Editing a minibinder against an Spx/MgsR family regulator

The starting design is an 85-residue helical minibinder set against a transcriptional regulator of the Spx/MgsR family from Bacillota.

Target sequence: MALLFIEYPKCSTCQKAKRWLDSRAIAYEDRHIVEENPTEEELTAWIQKSGMPIKKFWNTSGQLYRQMELSRKLPEMSLEDQIKLLSTNGMLCKRPILVGEDFVLTGFREKEWEERISR

Starting binder sequence: GQEENFTEENYSDERFYQFLEDNVGDDEELSEMKEQFFEMLDAVLAKIKSEKERKRVEKRMMIAFMRFAVEFMREKEKEEKKAKQ

Structure prediction before any mutation:
Amino acid sequence: MALLFIEYPKCSTCQKAKRWLDSRAIAYEDRHIVEENPTEEELTAWIQKSGMPIKKFWNTSGQLYRQMELSRKLPEMSLEDQIKLLSTNGMLCKRPILVGEDFVLTGFREKEWEERISR
Amino acid sequence: GQEENFTEENYSDERFYQFLEDNVGDDEELSEMKEQFFEMLDAVLAKIKSEKERKRVEKRMMIAFMRFAVEFMREKEKEEKKAKQ
């Protein structure tokens, strides 16, 4: 079963998640979140598959997020418009993103990843 | 500790966000504290009308968070070593 691991190589959370995957010999495709950023189509599908609110896909503590004042602007935007904006720059995206057959996770929480992958 | 003292003289936005990338994501508690920090920062800044004063307050709060994060990581590392003994 192939997993898609979308990450920013300089991010310590992503590095920790990658080590966790490697230590368990879990196979995955590695994708750079800035150089091959998520598309509108991918984000639409991933948010739906995850069952999580779109907030979980935003990098809310990121420099770009704060510079664009998104904490104030996002509540006034439709889901469709949020997805379009999110697809314009990988630095806006929460990372890592782990895409499996029947789940999507954002950020790395070891217990959560253990529960989803061990199934 | 991997970072030197953070002061107003060596502060930059770029250094702050690089610090977060390098250090904060390894710890779930610290990551949650980071999110709470930004919520508090936004609330504080919303009450300040002067742009000059907002920039000053923001800078000081970001420096304070970096100092807090370094100390938090040091204390957690000590507690983990004690638990292994």
């Amino acid at each position: 079963m192939a997993l898609l691991f979308i990450e920013y190589p300089k991010c310590s959370t992503c590095q920790k998640a990658k080590r966790w995957l490697d230590s368990r010999a879990i196979a995955y495709e590695d994708r750079h979140i800035v150089e091959e950023n998520p598309t509108e189509e991918e984000l639409t599908a991933w948010i739906q598959k995850s069952g999580m609110p779109i907030k979980k896909f935003w990098n809310t503590s990121g420099q770009l997020y704060r510079q664009m004042e998104l904490s104030r602007k996002l509540p006034e935007m439709s889901l469709e418009d949020q997805i379009k904006l999110l697809s314009t720059n990988g630095m806006l995206c929460k990372r890592p993103i782990l895409v499996g057959e029947d789940f999507v996770l954002t950020g790395f929480r070891e217990k959560e990843w253990e529960e989803r992958i061990s199934r | 500790g991997q970072e030197e003292n953070f002061t107003e003289e060596n502060y930059s936005d770029e250094r702050f966000y690089q610090f977060l990338e390098d250090n904060v994501g390894d710890d779930e508690e610290l990551s949650e504290m980071k999110e709470q920090f930004f919520e508090m920062l936004d609330a504080v800044l919303a009450k300040i009308k002067s742009e000059k004063e907002r920039k000053r307050v923001e800078k000081r709060m970001m420096i304070a968070f970096m100092r807090f994060a370094v100390e938090f990581m040091r204390e957690k590392e000590k507690e983990e070593k004690k638990a292994k003994q």

All structures and outcomes here come from computational prediction, with no laboratory measurement behind them. Target residues are always identified as such, and all others belong to the binder.

On helix 1, Tyr17 rests against target Gly62 and Gln63 and hydrogen-bonds to target Arg66. Glu21 meets target Tyr8, Ser12 and Arg95, while Asp22, Gly25 and Asp26 hydrogen-bond to target Ser12, Thr13 and Lys16, respectively. On helix 2, Glu28 lies against target Arg109, Lys34 and Phe38 meet target Ser61, and Glu35 pairs with target Lys94. Target Arg66 also touches Phe38 and forms salt bridges with Asp42 and helix 3's Glu58.

1. Problem: Is Tyr17→Leu/Asp42→Glu likely to strengthen binding? Solution: No, it probably weakens it greatly. No reliable bound arrangement emerges, so the new contacts are unknown. Leucine lacks tyrosine's ring and hydroxyl, and glutamate lengthens the acid that paired with target Arg66. Either could be responsible.

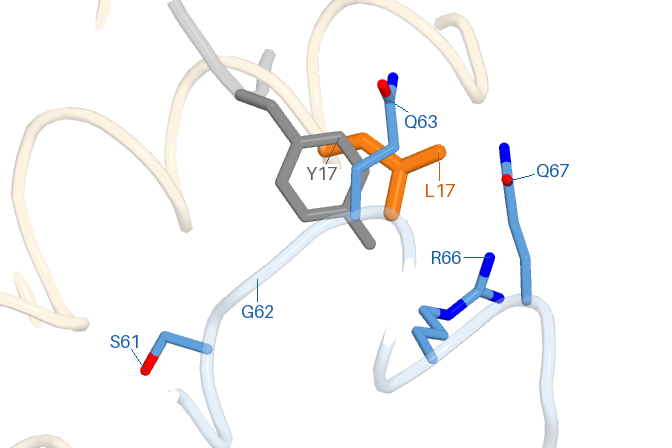
Tyr17→Leu is shown with the old side chain gray, the new one orange, and target residues, including Gly62, Gln63 and Arg66, blue. These views use one predicted model apiece and draw its polar contacts as dashes; only those that persist from model to model count as bonds in the text.

2. Problem: Does the Tyr17→Thr/Val24→Asn/Lys34→Asn variant show enhanced affinity over the starting design? Solution: No, predicted affinity is sharply diminished. The binder again cannot be placed with confidence. Val24 only grazed target Ser12, so the likelier costs are removing the Tyr17 ring and shortening Lys34, which hydrogen-bonded to target Ser61.

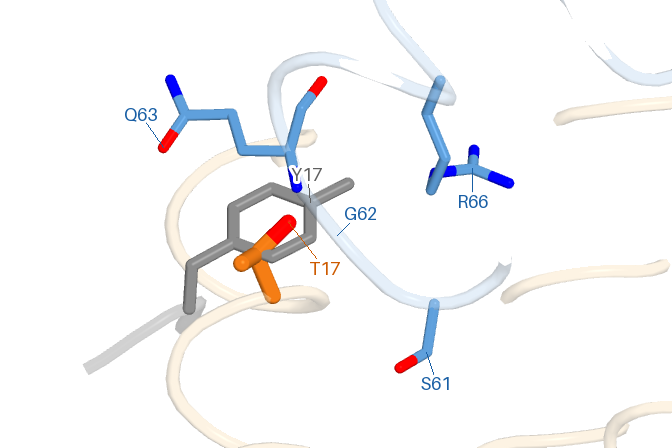
Tyr17→Thr appears beside target Ser61, Gly62, Gln63 and Arg66.

3. Problem: How does Asp26→Tyr affect affinity for the target? Solution: Predicted affinity increases. This helix 1 position exchanges its contacts with target Lys16 for packing against target Arg109. An aromatic ring offers a broad surface to arginine's flat, charged group, which may explain the gain. This variant becomes the working design.

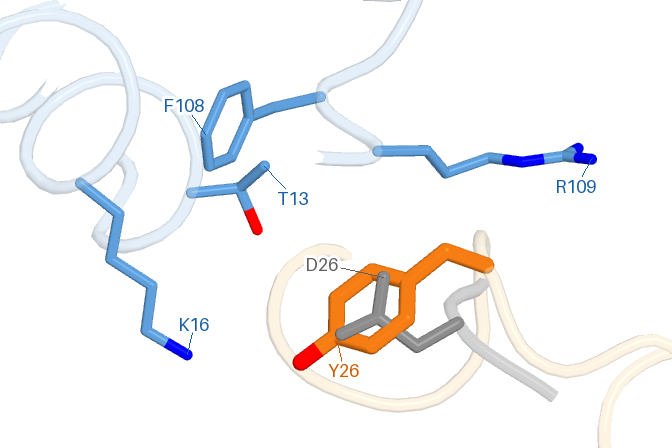
Asp26→Tyr is shown near target Lys16 and Arg109, with the old binder laid onto the new pose.

4. Problem: Does Asp22→Glu/Tyr26→Ile strengthen or weaken the complex? Solution: It is predicted to strengthen it. Position 22 gives up a hydrogen bond to target Ser12, and position 26 leaves target Arg109 for a backbone hydrogen bond with target Lys16. The binder shifts, so that Glu21 gains packing against target Tyr8 and Cys11 and a bond between its backbone and that of target Ser12. This reseating may matter more than either new side chain. Both edits are carried forward.

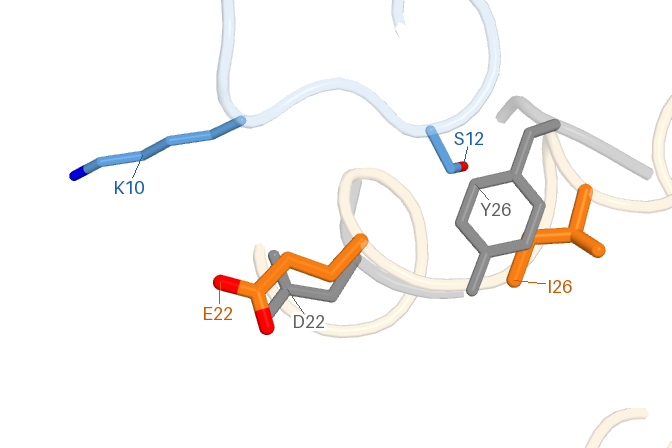
Tyr26→Ile/Asp22→Glu is shown with target Lys10 and Ser12, the old binder overlaid on the new pose.

5. Problem: How does Glu22→Asp/Gly25→Tyr/Glu28→Tyr rate as a change to binding? Solution: Very harmful, most likely. Tyr25 retains backbone bonding to target Ser12, but position 28 leaves target Glu110 for target Thr13 and Lys16. As the binder moves, Tyr17 loses its packing on target Gly62 and its bond to target Arg66, and Glu21 leaves target Tyr8. The added bulk plausibly displaces helix 1.

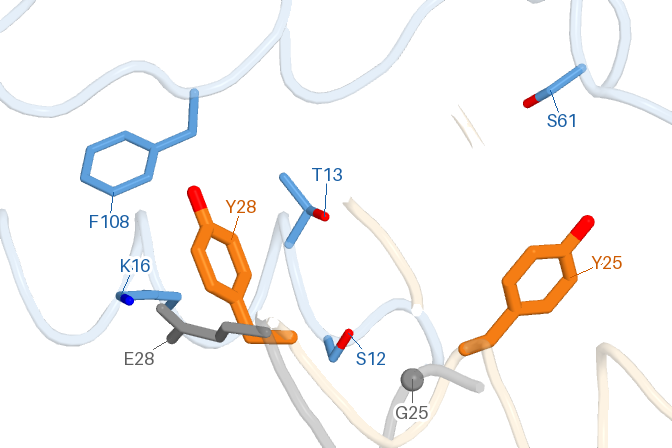
Glu28→Tyr/Gly25→Tyr appears with target Ser12, Thr13 and Lys16, the old binder overlaid on the new pose.

6. Problem: Is Tyr17→Ser/Gly25→Thr likely to strengthen binding? Solution: No, it probably weakens it severely. Ser17 still hydrogen-bonds to target Arg66 but loses the ring's packing against target Gly62, Gln63 and Arg66. Thr25 bonds to target Ser12 and Thr13, while Glu21 separates from target Tyr8. A hydroxyl alone seems a poor substitute for tyrosine, although crowding at position 25 may contribute.

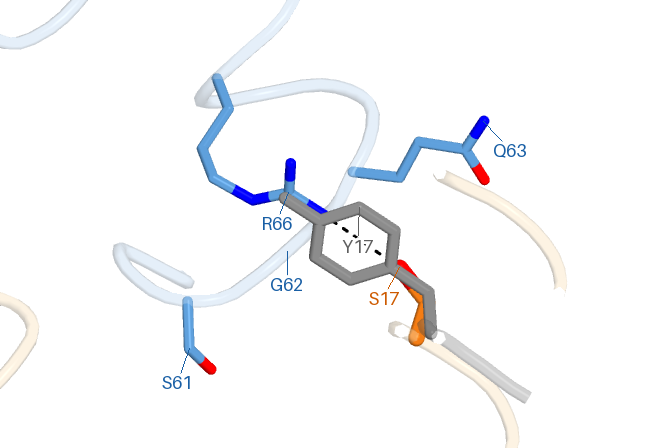
Tyr17→Ser is drawn with target Ser61, Gly62, Gln63 and Arg66.

7. Problem: Does the Glu28→Ile/Phe38→Val variant show enhanced affinity over the working design? Solution: No, modelled affinity is greatly diminished. Ile28 cannot reproduce glutamate's hydrogen bond to the backbone of target Glu110. Val38 still meets target Ser61 but no longer reaches target Arg66, which also loses its bond to Tyr17. The phenyl ring may help position that arginine, though the two edits cannot be separated.

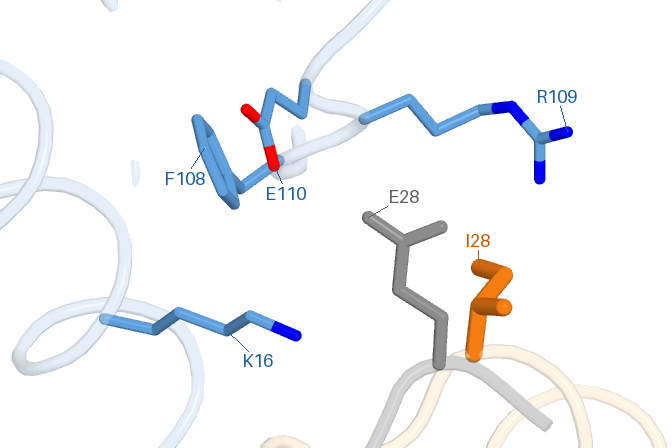
Glu28→Ile is shown with target Phe108, Arg109 and Glu110.

8. Problem: What effect does Glu28→Trp/Glu58→Phe have on affinity? Solution: No discernible effect is predicted. Trp28 loses the bond to target Glu110 and merely brushes target Phe108. Phe58 replaces a salt bridge with packing against target Arg66, which loses contact with Tyr17 and Phe38. The new ring may offset those losses. Neither edit is kept.

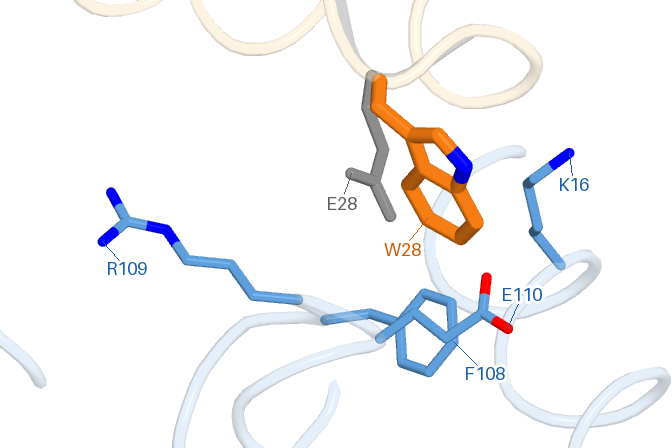
Glu28→Trp is shown with target Phe108, Arg109 and Glu110.

9. Problem: Does Leu20→Ile/Ile26→Tyr/Met62→Phe strengthen or weaken the complex? Solution: It strengthens the modelled complex. Tyr26 keeps the backbone bond to target Lys16, adds packing against target Ser12, Gln15 and Arg19, and hydrogen-bonds to that glutamine. A ring with a polar tip suits this polar helix surface. Ile20, like leucine, only grazes target Ser12, and Phe62 on helix 3 gains slight contact with target Arg66. Tyr26 thus looks the likeliest contributor, though it is not isolated here. All three edits enter the working design.

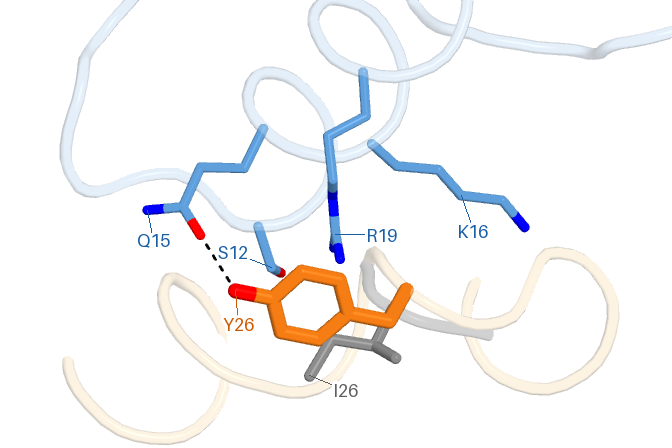
Ile26→Tyr appears beside target Ser12, Gln15, Lys16 and Arg19.

10. Problem: How does Asp13→Ser rate as a change to binding? Solution: Neutral, most likely. Both residues only skim target Gln63 from helix 1, suggesting that the charge here matters little. Glu35 loses a hydrogen bond to target Ser61 without evident cost. Asp13 stays.

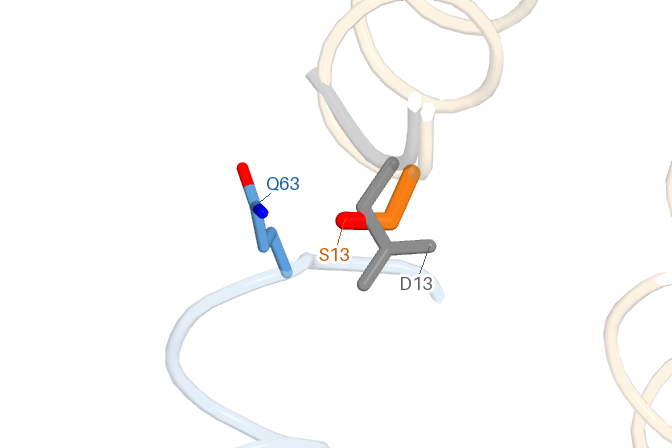
Asp13→Ser is drawn beside target Gln63.

11. Problem: Is Leu45→His likely to strengthen binding? Solution: No, it is probably neutral. Either side chain on helix 2 makes only glancing contact with target Arg66. Tyr17 loses its hydrogen bond to that arginine, suggesting that this bond alone is dispensable. Leu45 stays.

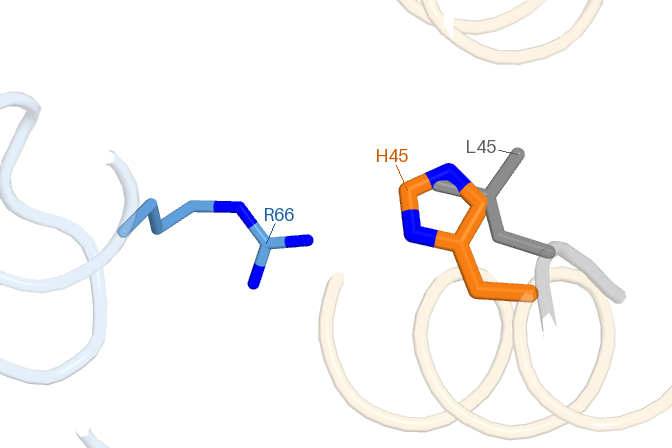
Leu45→His is drawn beside target Arg66.

12. Problem: Does the Glu14→Met/Phe62→Tyr variant show enhanced affinity over the working design? Solution: No, computed affinity is much diminished. Position 14 on helix 1 still just grazes target Gln63, and position 62 moves its light contact from target Arg66 to target Ser61. The binder shifts, costing Tyr17 its bond to target Arg66, Glu21 its packing on target Tyr8, and Tyr26 its bond to target Gln15. The edited residues' own contacts do not explain the movement.

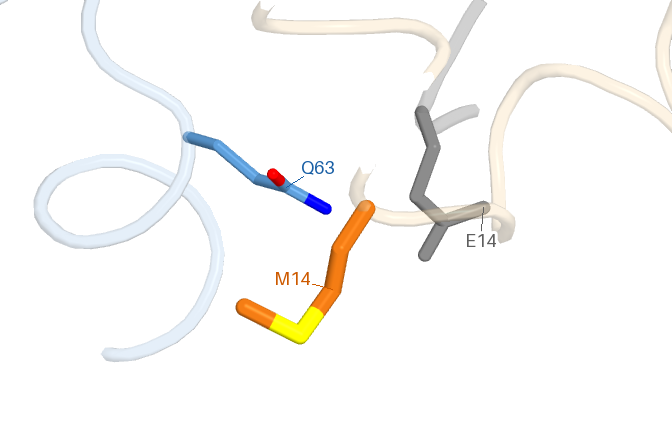
Glu14→Met is shown near target Gln63.

13. Problem: How does Tyr26→Arg/Glu28→Gln/Phe38→Thr affect affinity? Solution: Predicted affinity decreases steeply. Arg26 retains only the backbone bond to target Lys16 and brings positive charge toward an already basic patch. Gln28 loses the bond to target Glu110 and only brushes target Arg109. Thr38 meets target Thr60 and Ser61 but misses target Arg66. Each loss could contribute.

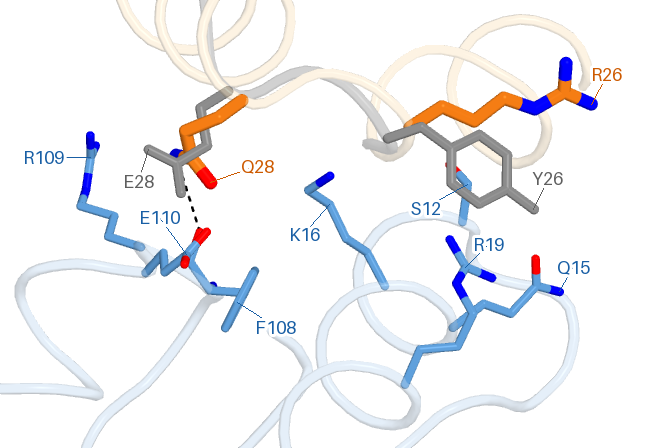
Tyr26→Arg/Glu28→Gln appears with target Gln15, Lys16, Arg19, Arg109 and Glu110.

14. Problem: Does Glu77→Lys strengthen or weaken the complex? Solution: It is expected to do neither. This helix 3 position makes no lasting target contact before or after, which presumably explains why reversing its charge is tolerated. The edit is not kept.

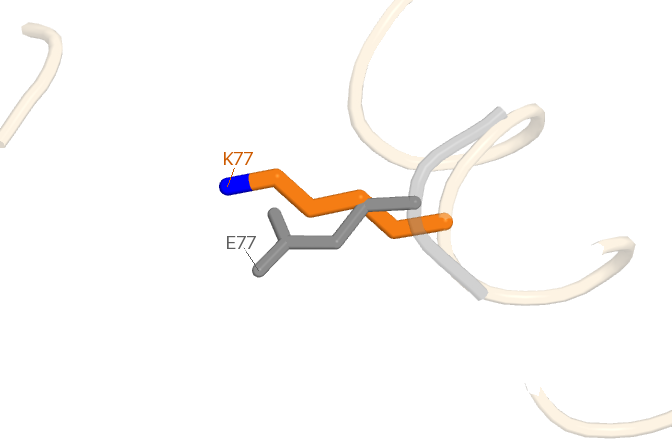
Glu77→Lys is shown with no target residue close enough to draw.

15. Problem: How does Tyr17→Ile/Glu21→Asp/Glu58→Arg rate as a change to binding? Solution: Very harmful, most likely. Ile17 still meets target Gly62 and Gln63 but loses target Arg66. The shorter Asp21 keeps its links to target Cys11, Ser12 and Arg95 but misses target Tyr8. Arg58 abolishes a salt bridge to target Arg66 and may repel it. Stripping partners from that arginine is a plausible cause.

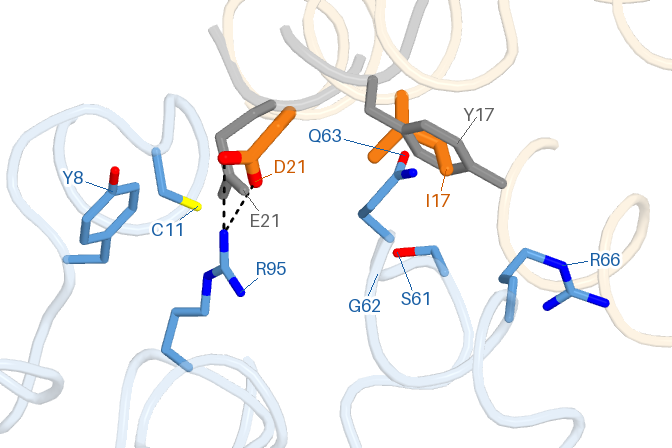
Glu21→Asp/Tyr17→Ile is drawn with target Tyr8, Cys11, Gly62, Gln63, Arg66 and Arg95.

16. Problem: Is Tyr17→Trp/Glu28→Arg/Glu32→Ala likely to strengthen binding? Solution: No, it probably weakens it greatly. Trp17 preserves the packing but not the hydrogen bond to target Arg66. On helix 2, Arg28 leaves target Arg109 and Glu110, and Ala32 removes a salt bridge to target Arg109. Losing the acidic patch that faces this arginine may outweigh the change of ring.

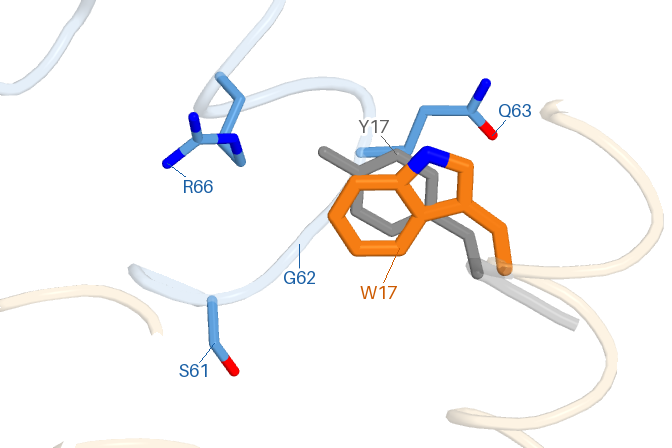
Tyr17→Trp appears beside target Ser61, Gly62, Gln63 and Arg66.

17. Problem: Does the Tyr26→Ala variant show enhanced affinity over the working design? Solution: No, predicted affinity is diminished. Alanine keeps the backbone bond to target Lys16 but loses the contacts with target Ser12, Gln15 and Arg19. Because the edit stands alone, it supports a contribution from the tyrosine side chain itself.

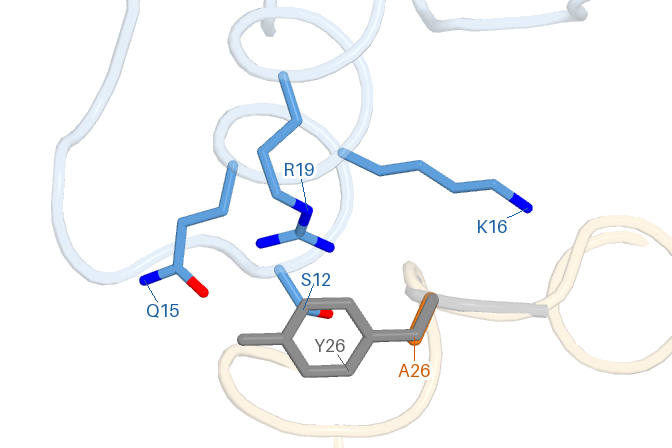
Tyr26→Ala is shown with target Ser12, Gln15, Lys16 and Arg19.

18. Problem: What effect does Glu22→Gln/Gly25→Ser/Glu28→Phe have on affinity? Solution: Computed affinity decreases sharply. Gln22 loses already faint contacts, and Ser25 keeps the backbone bond to target Ser12. Phe28 abandons target Arg109 and Glu110 for target Thr13 and Lys16. The binder shifts, taking Tyr17 off target Gly62 and Glu21 off target Tyr8 and Cys11. As in variant 5, replacing Gly25 while adding a ring at position 28 may favor a poorer placement.

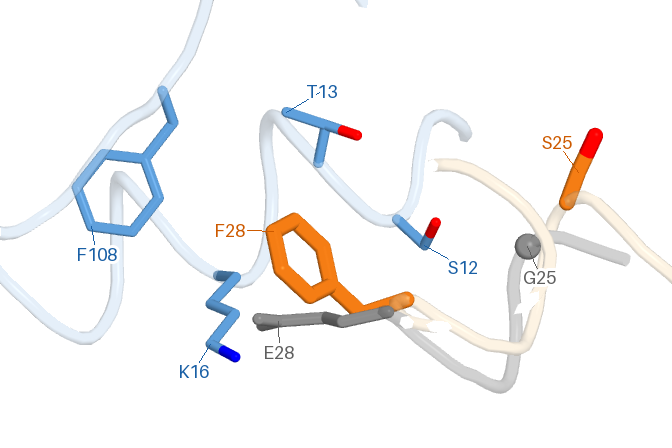
Glu28→Phe/Gly25→Ser appears with target Ser12, Thr13 and Lys16, the old binder overlaid on the new pose.

The best design overall is variant 9, which differs from the start by Leu20→Ile/Asp22→Glu/Asp26→Tyr/Met62→Phe. Its interface is modelled with confidence, and its predicted binding is far better than that of the starting design.

Final binder sequence: GQEENFTEENYSDERFYQFIEENVGYDEELSEMKEQFFEMLDAVLAKIKSEKERKRVEKRMFIAFMRFAVEFMREKEKEEKKAKQ

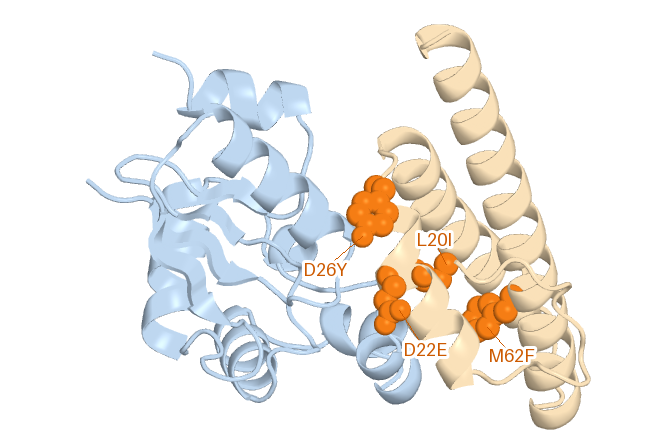
The whole final complex is shown with the target pale blue, the binder pale orange, and side chains that differ from the start as orange spheres.

Against this target, the predictions favor aromatic rings and acids arranged around its basic residues. On helix 1, they favor tyrosine at 17 against target Gly62, Gln63 and Arg66, glutamate at 21 reaching target Tyr8, Cys11, Ser12 and Arg95, glycine at 25 beside target Ser12, and tyrosine at 26 against target Gln15 and Arg19. Elsewhere, they favor Glu28 and Glu32 facing target Arg109, Lys34 beside target Ser61, Glu35 paired with target Lys94, and Phe38, Asp42 and Glu58 around target Arg66. Among these, only Tyr26 is supported by single edits; the rest are inferred from contacts and combined edits.

The predictions argue against replacing Tyr17, shrinking Tyr26 or Phe38, adding a side chain at position 25, or facing the target's arginines with positive charge. New contacts appear to be worth little when they pull helix 1 out of place.